Researcher: What are the two sequences?

Modeller: The target is an anti-sigma regulatory factor (a Ser/Thr protein kinase) from Geodermatophilaceae: MALWQPAPSPSGFRELWCQELHSLAELAKLRARLRASLTGSATVIHPEREHWSERVVLIADELASNALRHGGAPVAAALGHAGSQRLLAVSDSSMEVPPMPAQGRDPGLGGFGLYLVADLSSSHGWYRERGTKTVWAVIDADD

Researcher: Then here is the starting binder, an antibody Fv: VH: QVQLVQSGAEVKKPGASVKVSCKAFGYDFTAYRMHWVRQAPGQGLEWVGWILAGNGDTNYAQKFQGRVTMTRDTSISTAYMELSRLRSDDTAVYYCARMTRFDYILDIWGQGTMVTVSS VL: DIQMTQSPSSVSASVGDRVTIACRASESISNYLNWYQQRPGKAPQLLIYAASYLQSGVPSRFSGSGSGTDFTLTINSLQPEDFATYYCQQSYSDSSTFGGGTKLEIK

Modelled complex:
């Protein structure tokens, strides 16, 4: 099982928003906000866009739940974009603990762990900066 | 709509203190750092410091250490900057500005608060 | 603190001209360099982030380049609304420092 390598997030992404998270109960609001940001059209949603947006939501849910369960407060989740690509970034204060795949003793919703994130993202990594740890993933729209 | 609204202009004498407020609207105030930047008449922008609204952590420019205090009240989404022992060269417009979390941009600015220090 | 040196301090130019503004950091800041435009009596507004990426809504006549210590803002074919003051700002360190500004005036 390979550990995630330290790497800065890719350049050129512009932050759309950031949201502090205080508990697992707030994940439903995070998911709703992500869906609204990703499928803003009111008329017809192409099936590929719907599948893409649900991949982004799954990745965000896993990153945020991992930070809330294993990271230090404050925890924040952010969405960024560069063209059709999206960047998910989740920060916490546990700078000395790298992101780890889920263990068997964590039977929570999703159950897929960080290897799901690696499988569904086009690139991923983590870094420490400014007193925080940030775990990130990039998702392409043409998947 | 996302915006920052600052308190009104102040006139002070040398040796006094001033406290400028910056109220945030339309975003999660606690998730962001609030920066303070000043601009003397006809001069460039000068960074004063920041406060992380969620936990109150601060970082001040060395020039202002010992004279500036930044605070916030999360119940009303308001940041404050207090500058003490005012001098005439503290006369400036004081801006608050929000810094984004991962691309590190000052993307939303307040309208500015003119502080005049005159004897 | 990282020092940011901006040149020139002012430029006189005509509509249609090309203008280049330089910014130098006292140590490497990678690409953590932003450009802001400030009109008289207004707060600054973001033009360019991460050295070379245009903020949404910024006309393509603006461009940025550089990394490390040396950065450039270029305005091609100046328009009347471009006469303003321009600032670089490093966001590499925990402190945020600005260049001294470049005032762009109508000739």
């Amino acid at each position: 099982m390979a550990l995630w390598q330290p790497a800065p997030s890719p350049s050129g992404f512009r932050e759309l928003w950031c949201q502090e998270l205080h508990s697992l109960a707030e994940l439903a609001k995070l998911r709703a906000r992500l869906r609204a940001s990703l499928t803003g059209s009111a008329t017809v949603i192409h099936p590929e866009r719907e599948h893409w947006s649900e991949r982004v939501v799954l990745i965000a849910d896993e990153l945020a739940s991992n930070a809330l369960r294993h990271g230090g407060a404050p925890v924040a989740a952010a969405l960024g974009h560069a063209g059709s690509q999206r960047l998910l970034a989740v920060s916490d204060s546990s700078m000395e603990v790298p992101p780890m795949p889920a263990q068997g003793r964590d039977p929570g919703l999703g159950g897929f762990g960080l290897y799901l994130v690696a499988d569904l993202s086009s690139s991923h990594g983590w870094y420490r900066e400014r007193g925080t740890k940030t775990v990130w993933a990039v998702i392409d729209a043409d998947d | 709509q996302v915006q920052l609204v600052q308190s009104g202009a102040e006139v002070k004498k040398p040796g006094a203190s001033v406290k400028v407020s910056c109220k945030a609207f339309g975003y999660d105030f606690t998730a962001y750092r609030m920066h303070w930047v000043r601009q003397a008449p006809g001069q460039g922008l000068e960074w004063v410091g920041w406060i992380l609204a969620g936990n109150g952590d601060t970082n001040y420019a060395q020039k202002f250490q010992g004279r500036v205090t930044m605070t916030r009240d999360t119940s009303i989404s308001t940041a404050y900057m207090e500058l003490s022992r005012l001098r005439s060269d503290d006369t400036a417009v004081y801006y608050c500005a929000r810094m984004t979390r991962f691309d590190y941009i000052l993307d939303i600015w307040g309208q500015g608060t003119m502080v005049t220090v005159s004897s | 603190d990282i020092q940011m040196t901006q040149s020139p301090s002012s430029v006189s130019a005509s509509v249609g001209d090309r203008v280049t503004i330089a910014c130098r950091a006292s140590e490497s800041i990678s690409n953590y360099l932003n450009w802001y435009q400030q009109r008289p009596g207004k707060a600054p507004q973001l033009l360019i982030y991460a050295a070379s990426y245009l903020q949404s809504g910024v006309p393509s006549r603006f461009s940025g380049s550089g990394s490390g210590t040396d950065f450039t803002l270029t305005i091609n074919s100046l328009q009347p609304e471009d006469f303003a003051t321009y600032y670089c700002q490093q966001s590499y360190s925990d402190s945020s420092t600005f260049g001294g500004g470049t005032k762009l005036e109508i000739k």

Where does it sit?

Modeller: Across the target strands carrying Arg14 to Glu20, Ala78 to Gly80, Leu87 to Ser91, and Tyr127 to Glu129, and on the loops around Ser11 and Arg130. The complexes are computed models, so every structure and binding outcome is a prediction, not a measurement. Binder residues are marked VH or VL and numbered sequentially along each chain.

Researcher: Consider aspartate in place of VH Ala31, with arginine in place of VL Gln55. Does that raise, lower or preserve binding?

Modeller: It lowers predicted binding sharply. VH Ala31, in CDR-H1, rests against target Cys18 and Gln19, while VL Gln55, in CDR-L2, hydrogen-bonds to target Arg14. The mutant has no reliable docked structure. An acid near target Glu20 and a base near target Arg14 could each be repelled, but their effects cannot be separated.

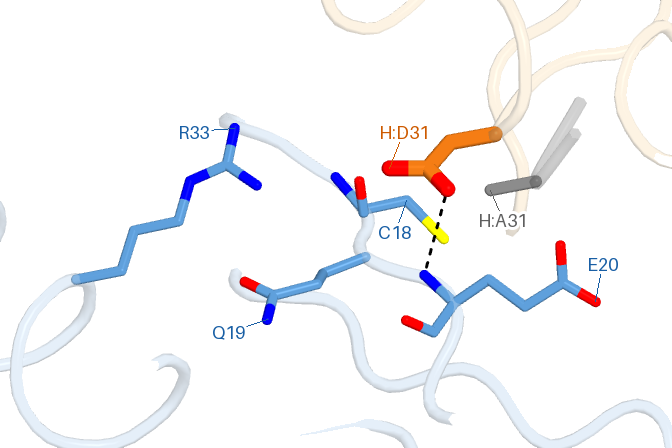
Aspartate in place of VH Ala31 near target Cys18, Gln19 and Glu20, with the old side chain gray, the new one orange and target residues blue. The close-ups each come from a single predicted structure, whose polar contacts are dashed; only those that persist from model to model count as bonds in the text.

Researcher: Is the mutant with lysine in place of VH Thr30 a stronger binder than the incumbent, our best design so far?

Modeller: No, it is predicted to be weaker. The CDR-H1 threonine hydrogen-bonds to target Glu20. Lysine could in principle pair with that acid, but the mutant's placement is uncertain, and the contacts do not explain the loss.

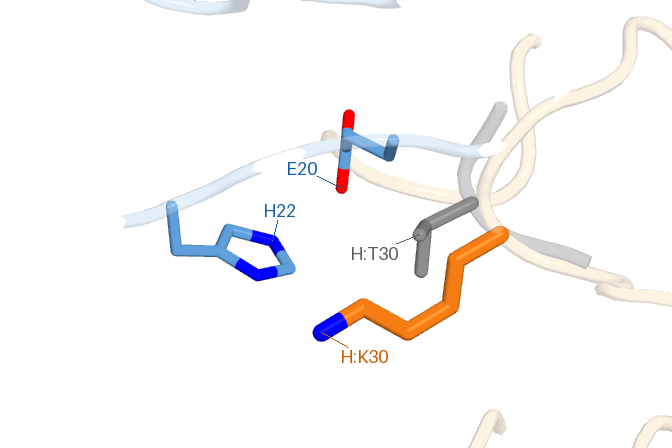
Lysine in place of VH Thr30, with target Glu20 and His22.

Researcher: Is it true that alanine in place of VH Phe102 would leave binding unaffected?

Modeller: No, predicted binding drops steeply. This CDR-H3 ring lies against target Glu15, Ala78, Leu79, Gly80, Leu87 and Ala89, and its backbone hydrogen-bonds to Glu15. With alanine, no convincing complex emerges. A methyl group is probably too small to cover this largely hydrophobic patch.

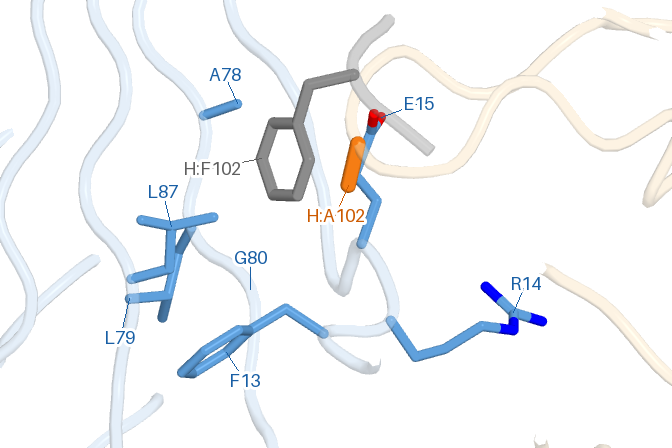
Alanine in place of VH Phe102, overlaid on the incumbent's pose, with target Glu15, Ala78, Leu79 and Leu87.

Researcher: Suppose we have glycine in place of VH Asp103. What happens to binding?

Modeller: It is expected to weaken, so the starting design remains the incumbent. The aspartate touches target Arg14 and Glu15 and hydrogen-bonds to the Glu15 backbone, despite the neighbouring negative charge. The mutant cannot be placed with confidence. Losing the side chain and loosening CDR-H3 may outweigh any relief from repulsion.

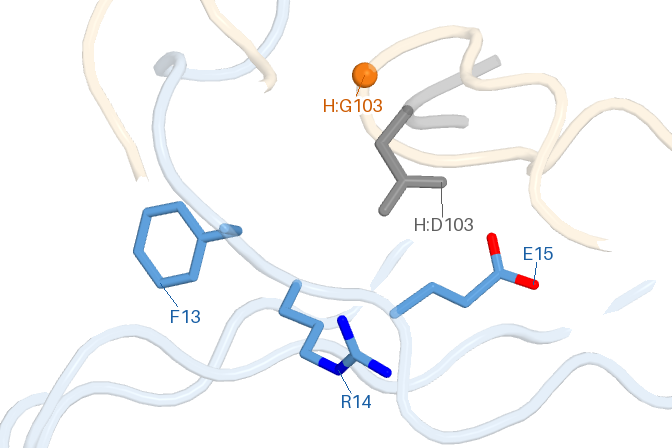
Glycine in place of VH Asp103, with target Phe13, Arg14 and Glu15.

Researcher: Does isoleucine in place of VH Phe102 cost us anything?

Modeller: No, it gains a great deal of predicted binding and becomes the incumbent. Isoleucine keeps the backbone hydrogen bond to target Glu15 and the contacts with Glu15, Ala78, Leu79 and Leu87. It gives up target Gly80 and Ala89 and reaches Phe13. A branched aliphatic group may fit this patch better than a flat ring, while supplying the bulk that alanine lacks.

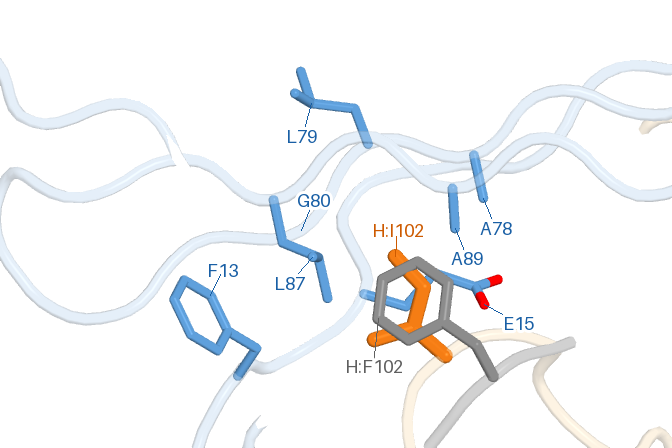
Isoleucine in place of VH Phe102, with target Phe13, Glu15, Ala78, Leu79 and Leu87.

Researcher: Consider phenylalanine in place of VH Tyr104, with leucine in place of VL Asn31. Does binding rise, fall or hold?

Modeller: It holds in the prediction, and the incumbent stays. VH Tyr104, in CDR-H3, hydrogen-bonds to target Tyr127 and Glu129, and VL Asn31, in CDR-L1, to target Ser11. The phenylalanine only grazes target Tyr127, Glu129 and Arg130, and the leucine hardly reaches Ser11. Those hydrogen bonds may be worth little, perhaps because water can replace them.

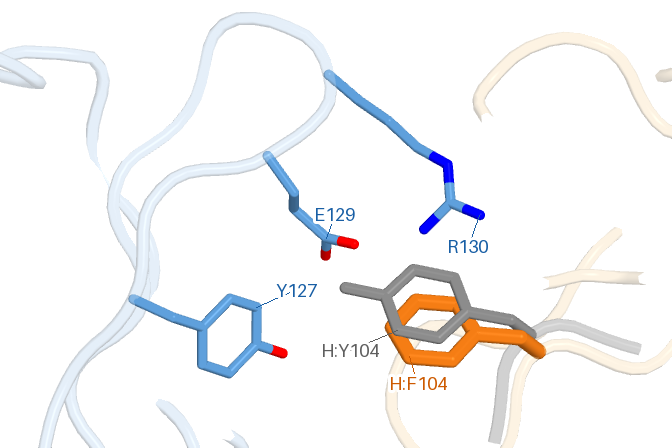
Phenylalanine in place of VH Tyr104, with target Tyr127, Glu129 and Arg130.

Researcher: Is the mutant with threonine in place of VH Arg101 stronger than the incumbent?

Modeller: No, it is predicted to be far weaker. This CDR-H3 arginine hydrogen-bonds through its backbone to target Glu15, lies along Cys18 and hydrogen-bonds to Ser91. The mutant settles into no dependable arrangement. Threonine is probably too short to bridge those strands.

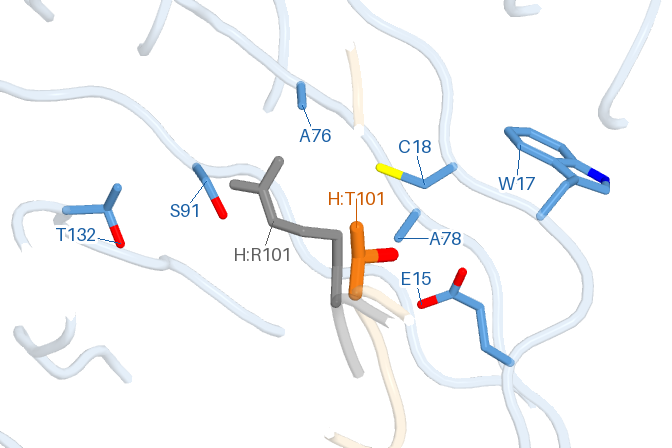
Threonine in place of VH Arg101, overlaid on the incumbent's pose, with target Glu15, Cys18 and Ser91.

Researcher: Is it true that asparagine in place of VH Tyr104, with glutamate in place of VL Tyr49, would leave binding unaffected?

Modeller: No, modelled binding drops. The asparagine loses the bonds to target Tyr127 and Glu129 and finds no lasting partner. The glutamate, at a framework position, lies against target Arg14 as the tyrosine does, and adds a salt bridge. However, Arg14 loses its salt bridge to VH Asp103 and its hydrogen bond to VL Gln55, so the new acid may simply displace existing partners. The loss comes despite new contacts from VH Ile102 to target Gly80 and from the VL Leu54 backbone to target Arg14. Neither mutation can be blamed alone.

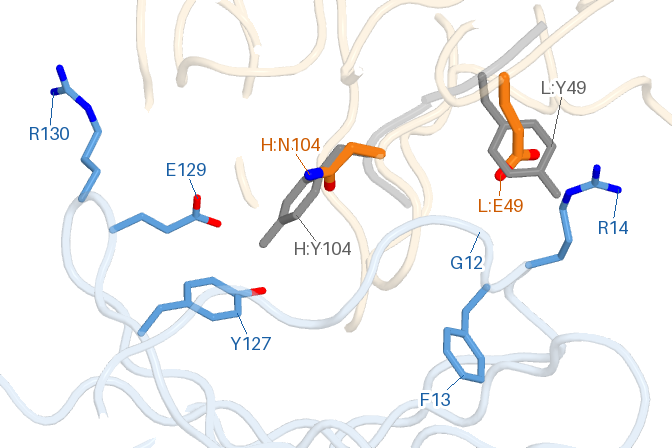
Glutamate in place of VL Tyr49 and asparagine in place of VH Tyr104, with target Arg14, Tyr127 and Glu129.

Researcher: Suppose valine stands in place of VH Arg101. What happens?

Modeller: Predicted binding weakens greatly, and there is no trustworthy complex to inspect. Valine is shaped like threonine but is nonpolar. Since both fare badly, the position probably needs arginine's reach past target Cys18 to Ser91, although branching near the backbone could also disturb the loop.

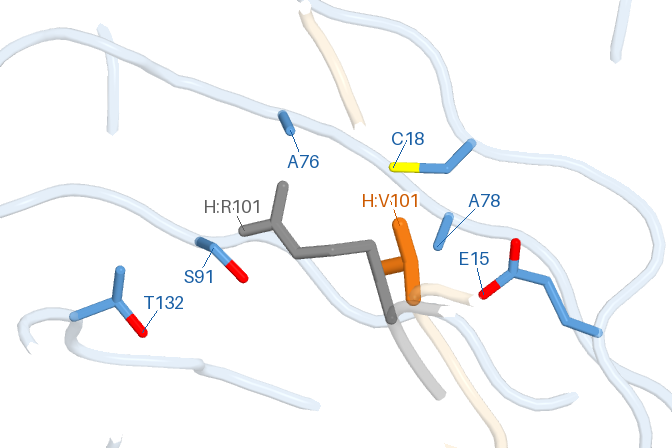
Valine in place of VH Arg101, overlaid on the incumbent's pose, with target Glu15, Cys18 and Ser91.

Researcher: Does asparagine in place of VH Ala31, with glutamine in place of VL Asn31, cost us anything?

Modeller: Yes, much predicted binding is lost, and the docking becomes uncertain. In the incumbent, VH Ala31 nestles against target Cys18, Gln19 and Glu20, and VL Asn31 bonds to target Ser11. Both mutants that enlarge VH Ala31 do very poorly, which suggests a tight space, but each carries a second mutation.

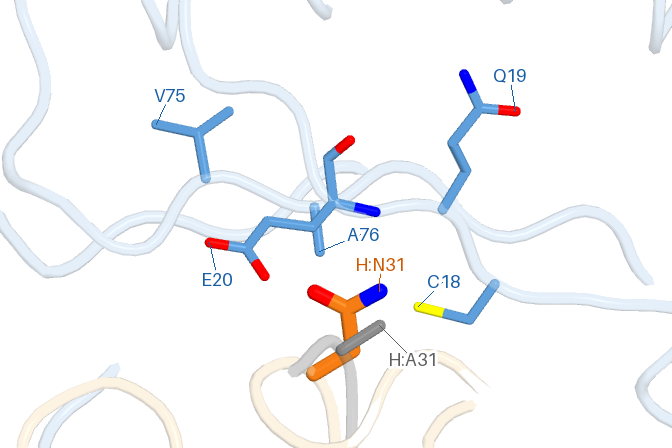
Asparagine in place of VH Ala31, with target Cys18, Gln19 and Glu20.

Researcher: Consider serine in place of VH Thr30, with glutamate in place of VL Gln55. Is binding raised, lowered or preserved?

Modeller: Predicted binding is raised, and both mutations join VH Ile102 in the incumbent. The serine loses threonine's hydrogen bond and only brushes target Glu20. The glutamate turns a hydrogen bond with target Arg14 into a salt bridge, and VL Tyr53 gains contact with target Ser11. Charge pairing is a plausible cause, though this mutant alone cannot establish it.

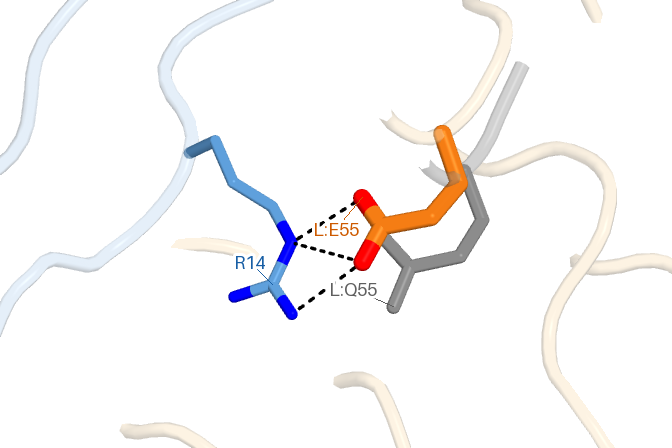
Glutamate in place of VL Gln55, with target Arg14.

Researcher: Is the mutant with lysine in place of VH Tyr104 stronger than that incumbent?

Modeller: Yes, it is predicted to be stronger, and it takes over. Lysine keeps a hydrogen bond to target Tyr127 and replaces the one to Glu129 with a salt bridge. VH Trp50 also comes against target Arg130. A flexible, positive side chain seems to offer this acidic spot something that the neutral residues cannot.

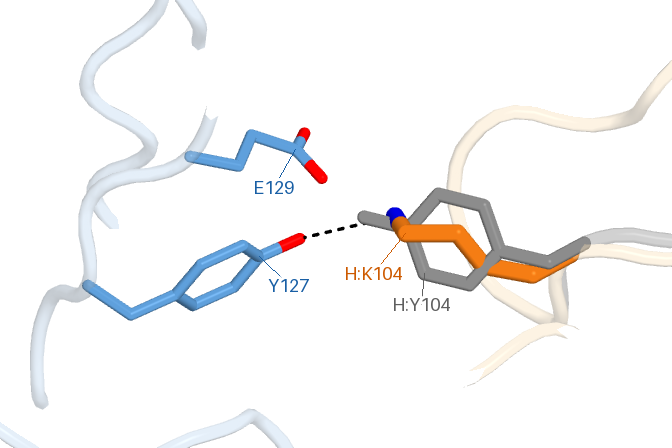
Lysine in place of VH Tyr104, with target Tyr127 and Glu129.

Researcher: Is it true that isoleucine in place of VH Arg33 would leave binding unaffected?

Modeller: Yes, computed binding is essentially unaffected, so the arginine stays. From CDR-H1 it only skims target Arg130, whereas isoleucine packs against that residue. VH Ile102 also gains contact with target Ala89, and VH Lys104 with the body of target Glu129. The contacts do not explain why this extra packing brings no gain.

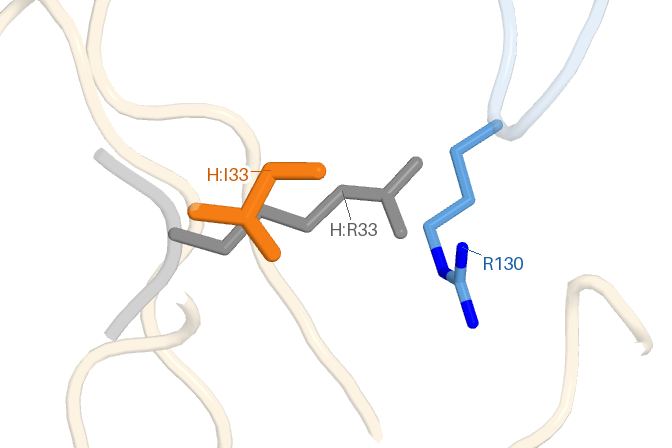
Isoleucine in place of VH Arg33, with target Arg130.

Researcher: Suppose we have phenylalanine in place of VL Tyr49. What happens to binding?

Modeller: Little change is predicted, and the tyrosine stays. Either ring lies against target Gly12 and Arg14, so the hydroxyl appears dispensable. Elsewhere, VH Ile102 gains contact with target Phe13, VH Asp107 loses its salt bridge to target Arg14, and VL Asp94 no longer sits near the like-charged target Glu129. These shifts may offset one another.

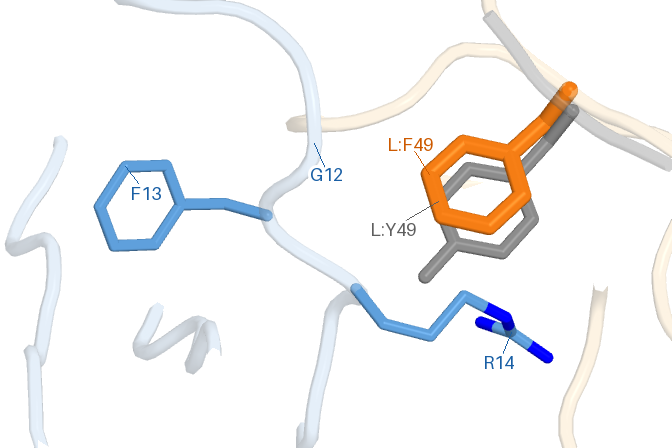
Phenylalanine in place of VL Tyr49, with target Gly12, Phe13 and Arg14.

Researcher: Does threonine in place of VH Ser30 cost us anything?

Modeller: No, predicted binding holds, and the incumbent keeps its serine. Threonine restores the hydrogen bond to target Glu20, which serine scarcely touches, without clear benefit. That points to VL Glu55 as the source of the gain when it arrives together with VH Ser30.

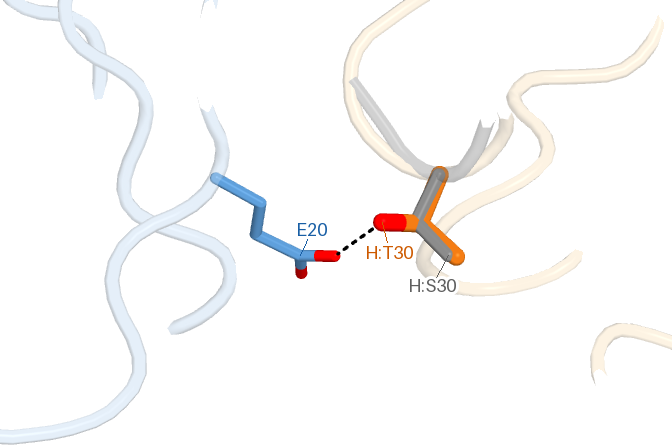
Threonine in place of VH Ser30, with target Glu20.

Researcher: Which design is best overall?

Modeller: The one with serine in place of VH Thr30, isoleucine in place of VH Phe102, lysine in place of VH Tyr104 and glutamate in place of VL Gln55. It is predicted to bind far better than the start, and its modelled interface is confident.

Its sequence is: VH: QVQLVQSGAEVKKPGASVKVSCKAFGYDFSAYRMHWVRQAPGQGLEWVGWILAGNGDTNYAQKFQGRVTMTRDTSISTAYMELSRLRSDDTAVYYCARMTRIDKILDIWGQGTMVTVSS VL: DIQMTQSPSSVSASVGDRVTIACRASESISNYLNWYQQRPGKAPQLLIYAASYLESGVPSRFSGSGSGTDFTLTINSLQPEDFATYYCQQSYSDSSTFGGGTKLEIK

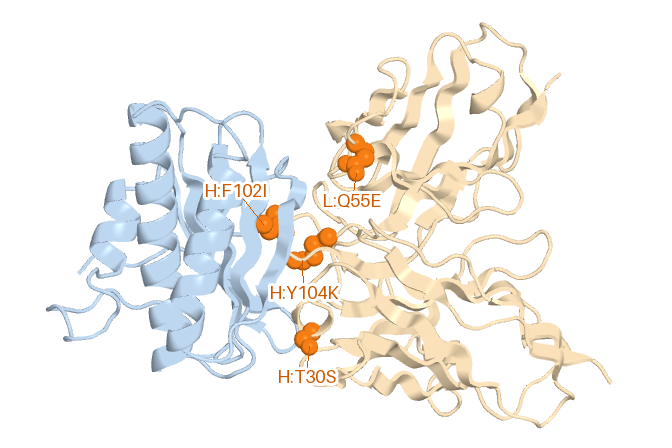
The whole final complex, with the target pale blue, the binder pale orange and the side chains that differ from the start as orange spheres.

Researcher: What does this target want from a binder?

Modeller: The predictions favor an interface built around CDR-H3, with its backbone bonded to target Glu15. They favor a long arginine at VH 101 reaching target Ser91, isoleucine at VH 102 on the patch of target Ala78, Leu79 and Leu87, and aspartate at VH 103 beside target Arg14. Around that core they favor complementary charges, with lysine at VH 104 for target Glu129 and glutamate at VL 55 for target Arg14.

They tolerate serine or threonine at VH 30, arginine or isoleucine at VH 33, and tyrosine or phenylalanine at VL 49. They disfavor short branched residues at VH 101, alanine at VH 102, glycine at VH 103 and lysine at VH 30. Less certainly, because the evidence comes from paired mutations, they also argue against enlarging VH Ala31, placing a positive charge at VL 55, or trading the ring at VL 49 for an acid.